Target, a bacterial DUF1330 domain-containing protein: MTIKVIGLIQLNDLEAFEEYRSQVGDTVSLYQGKILSRGSFNTFLWNELKCDSFSAFVELEFPDLEHSESWANSPEYQNLLAIRSKAMKLTLFSVSV

Starting antibody Fv, numbered sequentially along each chain: VH: QVQLVQSGAEVKKPGASVKVSCKAFGYTDNIPTLHWVRQAPGQGLEWVGWINTLTGDTNYAQKFQGRVTMTRDTSISTAYMELSRLRSDDTAVYYCARPGIGTVAFAIWGQGTMVTVSS VL: DIQMTQSPSSVSASVGDRVTIACRASESIIFYLNWYQQRPGKAPQLLIYAAILLHSGVPSRFSGSGSGTDFTLTINSLQPEDFATYYCQQDFMEPDTFGGGTKLEIK

The two are predicted to dock like this:
């Protein structure tokens, strides 16, 4: 029932990333989400899916799929896409837990 | 320019409570998060927690769980930190602080409120 | 909790000197490291955020470096107004934590 949203982040621009992270948390909260964890990439123990390298990850949680999709498509989050694109390359996906 | 102005110094006895206010003035950006940080005399800085002044959501450092309550009154642009069951080691200057534009770092600080706990 | 260790705890220096202050995190914080200056009796003021980015209005004689666990604040050509206490702070993971401070005194 709970939805986890995972972000794999390849950092490009530190100043843009700081600007992005200063605003993104508020957009998540507006849609009943929360940021559960963040981390640094260490190493691939296995990489059979051939994932590109990344530098950081983020884990979000939403009550259900509808909330997560509403957030991702929201005006509040969409307003950040320009600065996000400058800051990073991002793979963002959801899983049911 | 945003300014944070805090309430005046307080002297309290052990076991009492104190409520410190932090009022925002000037241009208001859309950054809703306000942090509280304290500093005991001659010591370093210690994070107490934050409040989102739009949603009322809070997060407290574990050390303060159960004793601290952060609230806000949006009609007067004011946030509050209340600390209960005061002990002598709660004697400190209490600061409110908030992020600046483009950073989560504490770019704007109140002037501080001295809280003295003594018998 | 991520512990922040500053060194030295104090340093004596003269106007015009170059000073470096170290900050070490107990685990990687990537670049989520801020530096603050606190003059006696005053609130802290932001100097540097994201390890290397200079806050608006801060003189260019201040610079930050480092990533991961080891960070440095450098003050080139000290001025009289630079005699203060300096704190590092991580904002990678809550609770935010500060270093113990470095007091910069006039020699």
């Amino acid at each position: 029932m709970t939805i986890k949203v995972i972000g794999l982040i390849q950092l490009n621009d530190l100043e843009a990333f700081e600007e992005y992270r200063s605003q993104v948390g508020d957009t998540v909260s507006l849609y009943q989400g929360k940021i559960l964890s963040r981390g640094s990439f260490n190493t691939f123990l296995w990489n059979e899916l051939k994932c590109d390298s990344f530098s950081a990850f983020v884990e979000l949680e939403f009550p259900d799929l509808e909330h997560s999709e509403s957030w991702a498509n929201s005006p509040e989050y969409q307003n950040l896409l320009a600065i996000r694109s400058k800051a990073m390359k991002l793979t963002l996906f959801s899983v049911s837990v | 320019q945003v300014q944070l102005v805090q309430s005046g110094a307080e002297v309290k006895k052990p076991g009492a409570s104190v409520k410190v206010s932090c009022k925002a003035f000037g241009y208001t950006d859309n950054i809703p998060t306000l942090h509280w940080v304290r500093q005991a005399p001659g010591q370093g800085l210690e994070w107490v927690g934050w409040i989102n002044t739009l949603t009322g959501d809070t997060n407290y450092a574990q050390k303060f769980q159960g004793r601290v309550t952060m609230t806000r009154d949006t009609s007067i642009s004011t946030a509050y930190m209340e600390l209960s069951r005061l002990r002598s080691d709660d004697t400190a200057v209490y600061y409110c602080a908030r992020p600046g534009i483009g950073t989560v770092a504490f770019a704007i600080w109140g002037q501080g409120t001295m809280v003295t706990v003594s018998s | 909790d991520i512990q922040m260790t500053q060194s030295p705890s104090s340093v004596s220096a003269s106007v015009g000197d170059r000073v470096t202050i170290a900050c070490r995190a107990s685990e990687s914080i990537i670049f989520y490291l801020n530096w603050y200056q606190q003059r006696p009796g005053k609130a802290p003021q932001l100097l540097i955020y994201a390890a290397i980015l200079l806050h608006s209005g801060v003189p260019s004689r201040f610079s930050g470096s480092g990533s991961g666990t080891d960070f440095t604040l450098t003050i080139n050509s000290l001025q009289p107004e630079d005699f203060a206490t300096y704190y590092c702070q991580q904002d990678f993971m809550e609770p935010d934590t500060f270093g113990g401070g470095t007091k910069l005194e006039i020699k």

Every structure here, and every gain, loss or lack of change, is a computational estimate rather than a measurement.

## Step 1: VH Pro32 and Thr103

VH Pro32 to Ile in CDR-H1, together with VH Thr103 to Ala in CDR-H3, is predicted to be damaging. In the starting design, the proline rests against target Asp26, and the threonine touches and hydrogen-bonds to target Glu18. Alanine has no hydroxyl to offer that carboxylate, which may matter, but the variant cannot be placed reliably and neither mutation is tested alone. The start remains the running best.

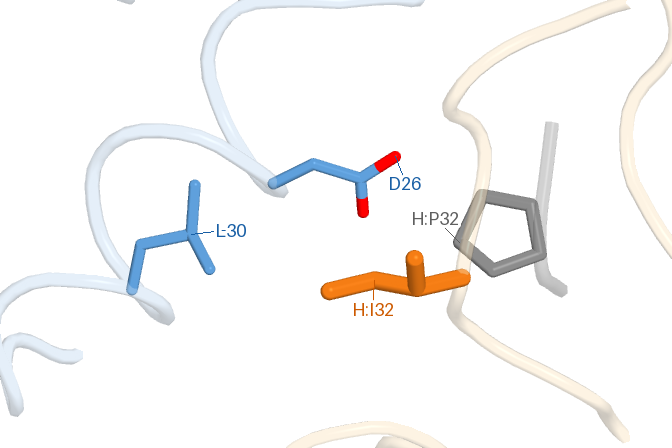
VH Pro32 to Ile near target Asp26 and Leu30, with the old side chain gray, the new one orange and target residues blue. These views use one predicted model apiece and draw its polar contacts as dashes; the discussion ignores those that don't recur across predictions.

## Step 2: VL Leu53

VL Leu53 to Pro in CDR-L2 underperforms in silico and is dropped. The leucine lies against Glu15 in a target helix, while the proline variant has no dependable binding pose. Proline has less reach and restricts the backbone, so it may remove that contact or distort the loop.

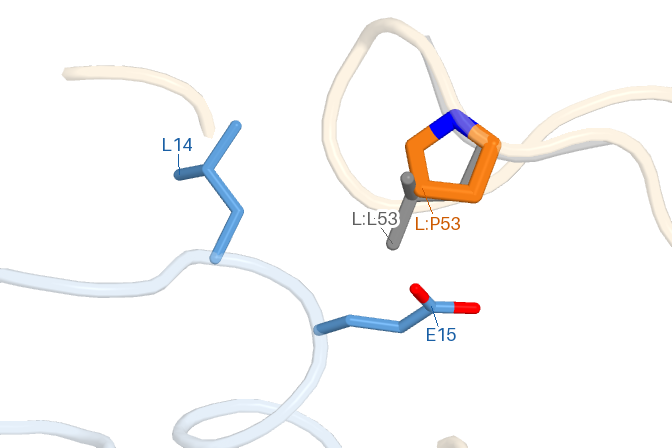
VL Leu53 to Pro beside target Leu14 and Glu15.

## Step 3: VH Thr103 and Val104

With VH Thr103 to Ser and VH Val104 to Gly, the design is predicted to bind far worse. Both original CDR-H3 residues hydrogen-bond to target Glu18, the valine through its backbone, and the valine also covers target Arg21 and Ser22. No reliable complex emerges for the variant. Trimming both side chains plausibly costs packing surface and loosens the loop, and neither mutation is kept.

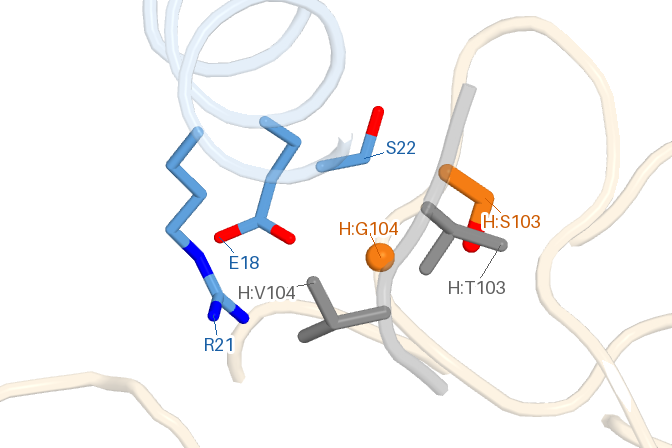
VH Thr103 to Ser and Val104 to Gly with target Glu18, Arg21 and Ser22.

## Step 4: VH Asn30

VH Asn30 to Asp in CDR-H1 is predicted to be neutral. The asparagine only grazes target Asp26, and the aspartate makes no lasting contact. The position seems too peripheral for the added charge to matter, and the running best is unchanged.

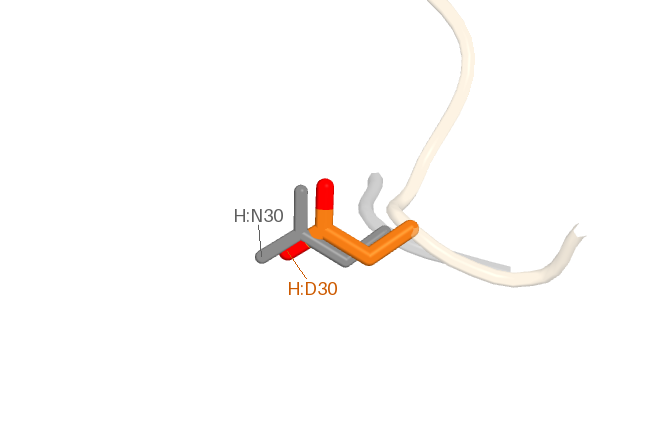
VH Asn30 to Asp, with no target residue close enough to draw.

## Step 5: VL Ile30

VL Ile30 to Met in CDR-L1 is predicted to be advantageous and joins the running best. Isoleucine contacts Ser40 on a target strand, whereas methionine reaches target Gly39 as well. Its longer, unbranched side chain may fit better over the backbone that glycine leaves exposed. Elsewhere, VL Leu53 picks up target Leu14, while VL Tyr32 loses target Phe17 and VL Phe92 loses target Gly39.

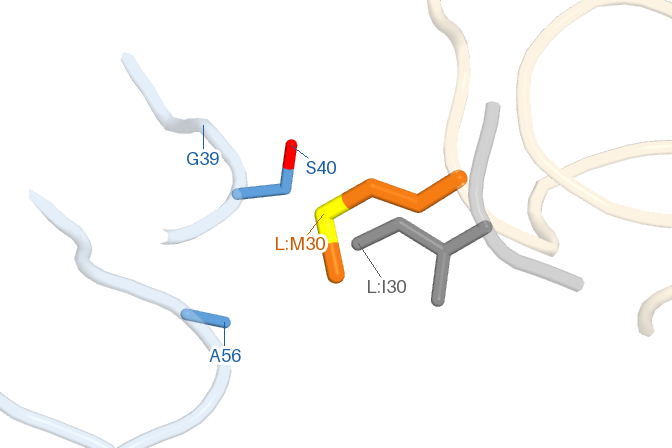
VL Ile30 to Met near target Gly39, Ser40 and Ala56.

## Step 6: VH Val104

VH Val104 to Asn is predicted to be tolerated, with no gain, so valine stays. Asparagine still touches target Ser22 but gives up the packing against target Arg21 and the backbone hydrogen bond to target Glu18. The contacts do not explain why these losses cost so little.

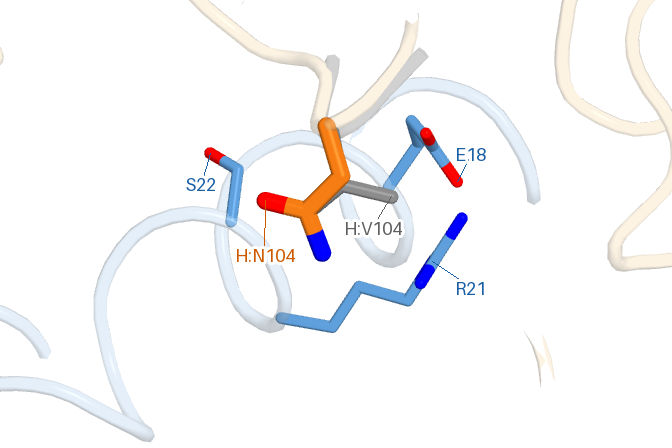
VH Val104 to Asn beside target Glu18, Arg21 and Ser22.

## Step 7: VL Phe31 and Phe92

Combining VL Phe31 to Glu in CDR-L1 with VL Phe92 to Tyr in CDR-L3 is predicted to be strongly deleterious. VL Phe31 covers a hydrophobic patch of target Leu11, Leu14 and Phe17, while VL Phe92 lies against target Arg38 and shares a backbone hydrogen bond with it. The variant has no trustworthy pose and is discarded. A carboxylate on the nonpolar patch is the likelier cause, though the pair leaves this untested.

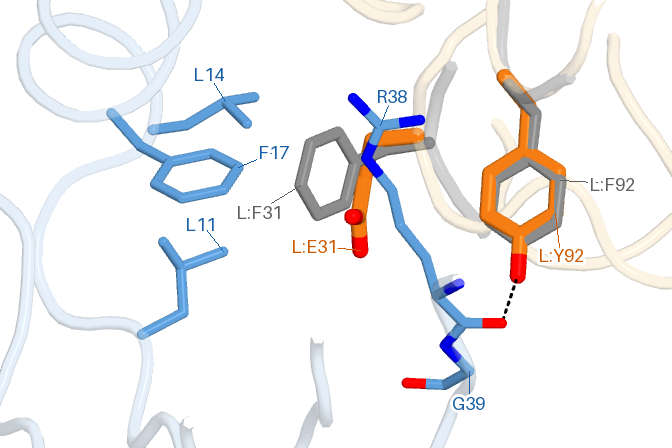
VL Phe31 to Glu and Phe92 to Tyr with target Leu11, Leu14, Phe17, Arg38 and Gly39.

## Step 8: VH Leu34

VH Leu34 to Met in CDR-H1 roughly matches the running best in silico and is not adopted. Neither side chain touches the target consistently, which fits a neutral exchange of similar hydrophobic residues.

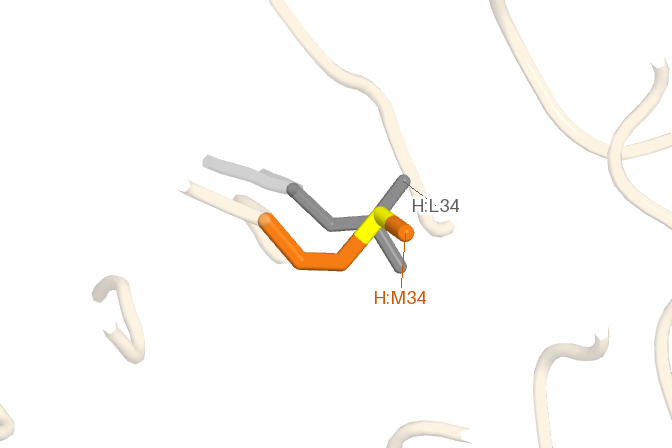
VH Leu34 to Met, with no target residue within drawing range.

## Step 9: VL Leu53 and Asp91

The variant carrying VL Leu53 to Phe and VL Asp91 to Glu is predicted to bind worse and is set aside. The leucine contacts target Leu14 and Glu15. The aspartate, in CDR-L3, forms a salt bridge with target Arg21 while sitting near the like-charged target Glu18. Both replacements keep the general chemistry but add size, so crowding is possible, although there is no reliable pose to confirm it.

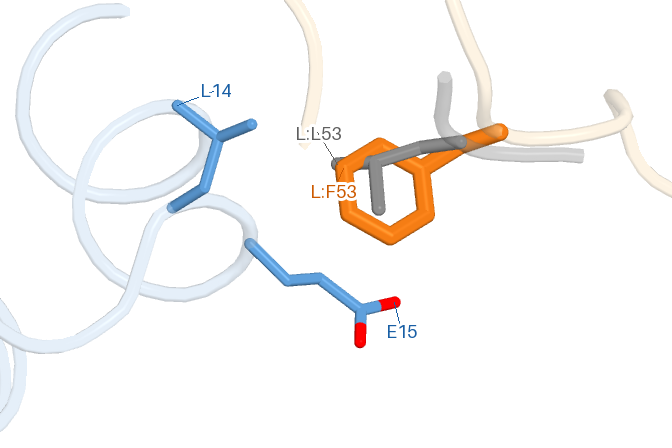
VL Leu53 to Phe near target Leu14 and Glu15.

## Step 10: VH Gly100

VH Gly100 to Thr in CDR-H3 outperforms the running best in silico and is carried forward. Glycine makes no stable contact and threonine merely brushes target Ser22, so the benefit is probably indirect, perhaps through a less flexible loop. VH Thr33 gains a hydrogen bond to target Asp26, VH Ile101 meets target Gln23, and VL Ala50 meets target Glu18. That glutamate loses its packing with VH Thr103 and its backbone hydrogen bond with VH Val104, but it is also no longer close to the negative charge of VL Asp91.

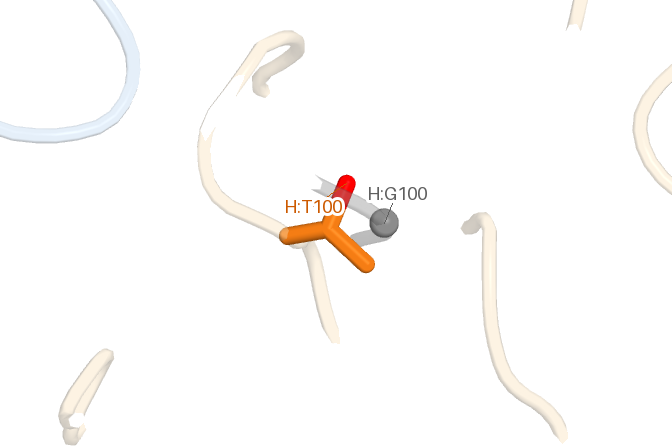
VH Gly100 to Thr, with no target residue near enough to show.

## Step 11: VH Thr55

A neutral effect is predicted for VH Thr55 to Val in CDR-H2, leaving the running best as it is. The two side chains have nearly the same shape and both rest on target Leu30, so the hydroxyl appears unimportant here.

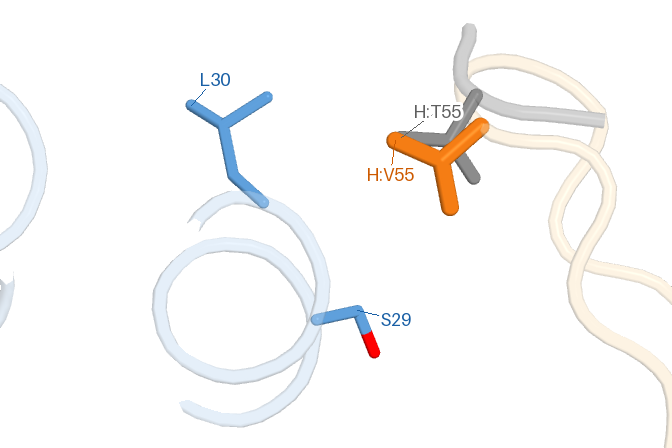
VH Thr55 to Val beside target Ser29 and Leu30.

## Step 12: VH Ile101

VH Ile101 to Thr in CDR-H3 is predicted to be tolerated but no better, and isoleucine is retained. Threonine keeps the contact with target Gln23, loses target Glu19 and adds a backbone hydrogen bond to target Ser22. VH Val104 also regains its backbone bond to target Glu18. The polar gains may offset the lost packing.

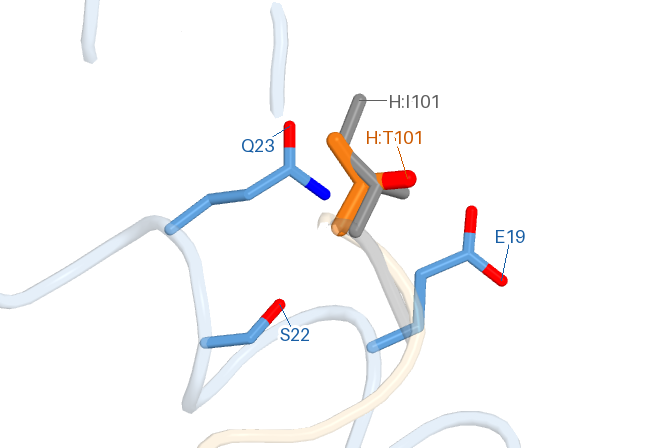
VH Ile101 to Thr with target Glu19, Ser22 and Gln23.

## Step 13: VH Pro32 and Val104

VH Pro32 to Asn with VH Val104 to Pro is predicted to be beneficial, and both enter the running best. VH Asn32 replaces packing against target Asp26 with a backbone hydrogen bond, while VH Pro104 keeps target Arg21 and Ser22 and adds target Glu18. VH Asn52 takes over from VH Thr33 in bonding to target Asp26. Target Glu18 gains a contact with VL Leu53 and loses its hydrogen bond with VH Thr103.

Removing one proline frees a backbone NH, and adding the other may stiffen CDR-H3 against the target helix. Either or both could account for the gain.

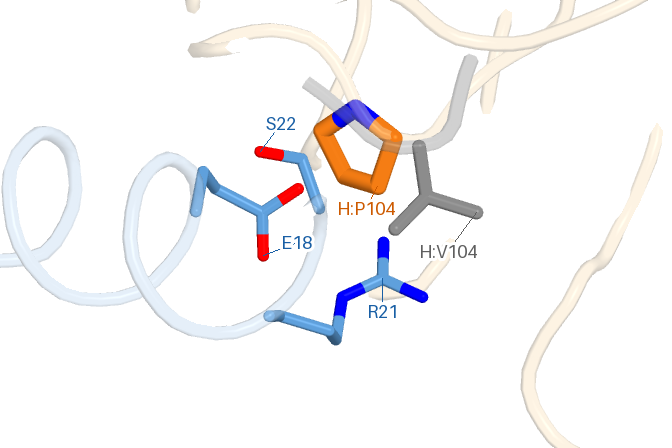
VH Val104 to Pro against target Glu18, Arg21 and Ser22.

## Step 14: VH Ile31 and Gly102

VH Ile31 to Tyr in CDR-H1 plus VH Gly102 to His in CDR-H3 underperforms in silico and is not kept. Tyrosine settles on target Ser22, which isoleucine only skims. Histidine trades glycine's backbone hydrogen bond to that serine for a hydrogen bond to target Glu19. VH Thr100 and Ile101 gain backbone bonds to target Ser22 and Gln23, respectively, while VL Leu53 loses target Glu18. These contacts do not readily explain the decline, though replacing glycine might strain the loop.

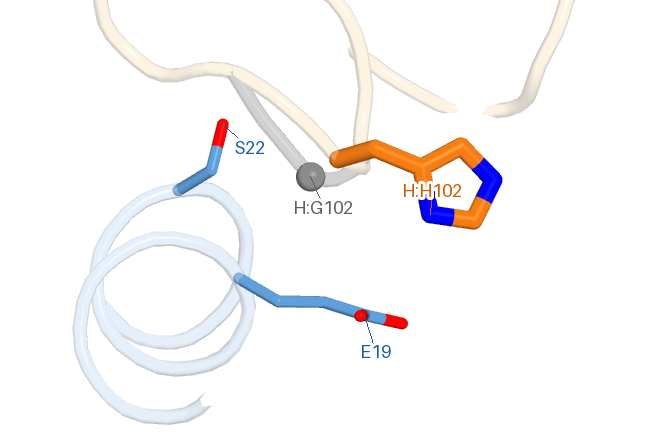
VH Gly102 to His near target Glu19 and Ser22.

## Step 15: VL Tyr32 and Asp91

VL Tyr32 to Val in CDR-L1, paired with VL Asp91 to Lys, is predicted to be severely damaging and is rejected. The tyrosine lies against target Arg21 and Arg38 and hydrogen-bonds to the latter, while the aspartate pairs with target Arg21. The variant cannot be positioned with confidence. Valine lacks the ring and hydroxyl, and lysine would put a positive charge beside arginine, so both may contribute.

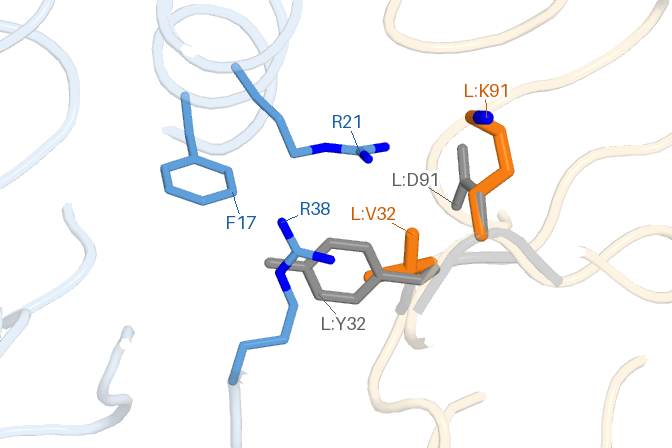
VL Tyr32 to Val and Asp91 to Lys, laid onto the earlier design's pose, with target Phe17, Arg21 and Arg38.

## Step 16: VL Leu53

With VL Leu53 to His, the design is predicted to bind much worse, so leucine stays. Leucine now spans target Leu14, Glu15 and Glu18, whereas histidine makes only glancing contact with target Leu14 and Glu18. VL Met30 also loses target Gly39, VL Ala50 loses target Leu14, and VL Tyr32 loses its hydrogen bond to target Arg38, although VH Ile31 gains target Gln23. A flat, polar ring seems ill suited to a surface of leucine and glutamate methylenes.

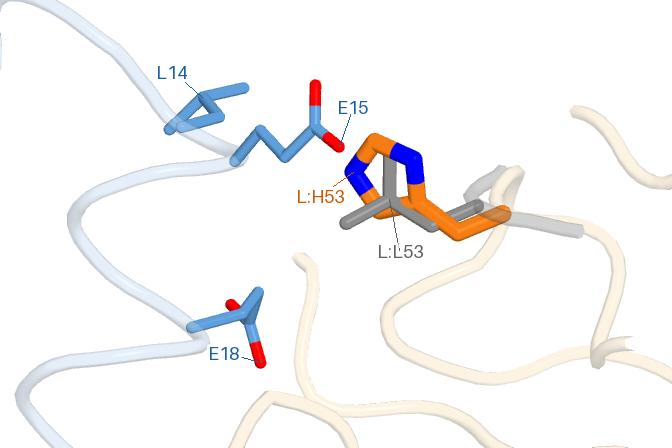
VL Leu53 to His beside target Leu14, Glu15 and Glu18.

## Step 17: VL Leu53

VL Leu53 to Val is predicted to be deleterious and is also dropped. Valine holds target Glu15 but misses target Leu14 and Glu18, and VL Met30 again loses target Gly39. Taken with the other variants here, this suggests that leucine's length and shape matter as well as its hydrophobicity.

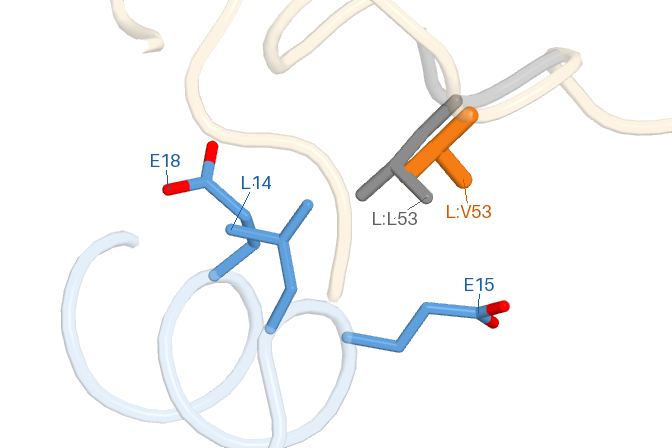
VL Leu53 to Val with target Leu14, Glu15 and Glu18.

## Step 18: VH Thr55 and VL Tyr49

VH Thr55 to Val, combined with the framework mutation VL Tyr49 to Phe, outperforms the running best in silico, and both are kept. Valine contacts target Ser29 as well as Leu30, and VH Asp57 gains a hydrogen bond to that serine. Phenylalanine rests against target Glu18 just as tyrosine does. The valine alone is neutral in step 11, but on a different background, so the gain cannot be assigned to either mutation.

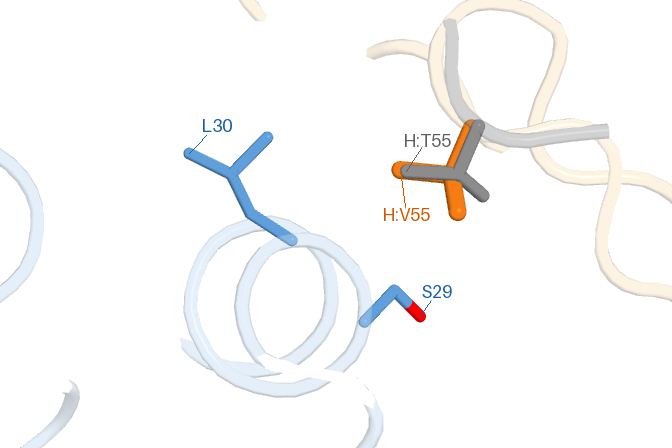
VH Thr55 to Val near target Ser29 and Leu30.

## The resulting design

The step 18 design is the overall best and is predicted to bind far better than the start. It carries VH Pro32 to Asn, Thr55 to Val, Gly100 to Thr and Val104 to Pro, along with VL Ile30 to Met and Tyr49 to Phe.

Final sequence: VH: QVQLVQSGAEVKKPGASVKVSCKAFGYTDNINTLHWVRQAPGQGLEWVGWINTLVGDTNYAQKFQGRVTMTRDTSISTAYMELSRLRSDDTAVYYCARPTIGTPAFAIWGQGTMVTVSS VL: DIQMTQSPSSVSASVGDRVTIACRASESIMFYLNWYQQRPGKAPQLLIFAAILLHSGVPSRFSGSGSGTDFTLTINSLQPEDFATYYCQQDFMEPDTFGGGTKLEIK

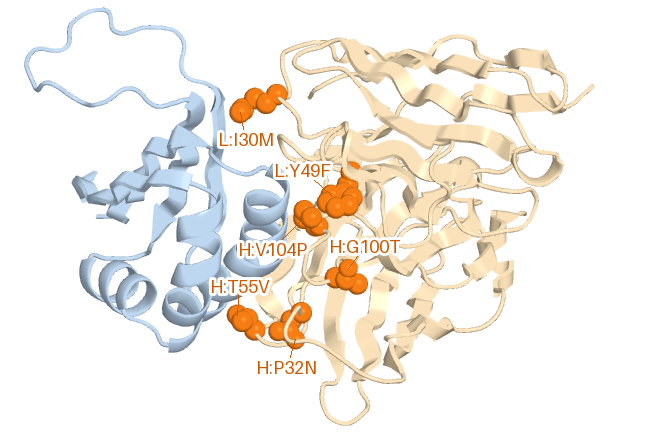
The whole final complex, with the target pale blue, the binder pale orange and side chains that differ from the start as orange spheres.

## What this target wants from a binder

On VL, the predictions favor nonpolar cover for target Leu11, Leu14 and Phe17. VL Phe31 spans this patch, with VL Ala50, Ile52 and Leu53 gathered around target Leu14. The target arginines suit acidic and aromatic partners: VL Asp91 and Tyr32 at Arg21, and VL Tyr32 and Phe92 at Arg38. The flexible VL Met30 is favored over isoleucine at target Gly39 and Ser40.

On VH, the favored CDR-H3 follows the target helix from Glu18 to Gln23. VH Ile101 and Pro104 supply packing, VH Gly102 supplies a backbone hydrogen bond, and VH Thr100 probably supports the loop. Target Asp26 and Ser29 take hydrogen bonds involving VH Asn32, Asn52 and Asp57, and target Leu30 takes a small branched side chain at VH position 55.

The predictions argue against replacing VL Leu53 with histidine, valine or proline. On the less direct evidence of paired mutations, they also disfavor charge on the hydrophobic patch, losing the VL Tyr32 ring, lengthening or reversing the charge of VL Asp91, enlarging VH Ile31 and Gly102 together, and trimming VH positions 103 and 104 together.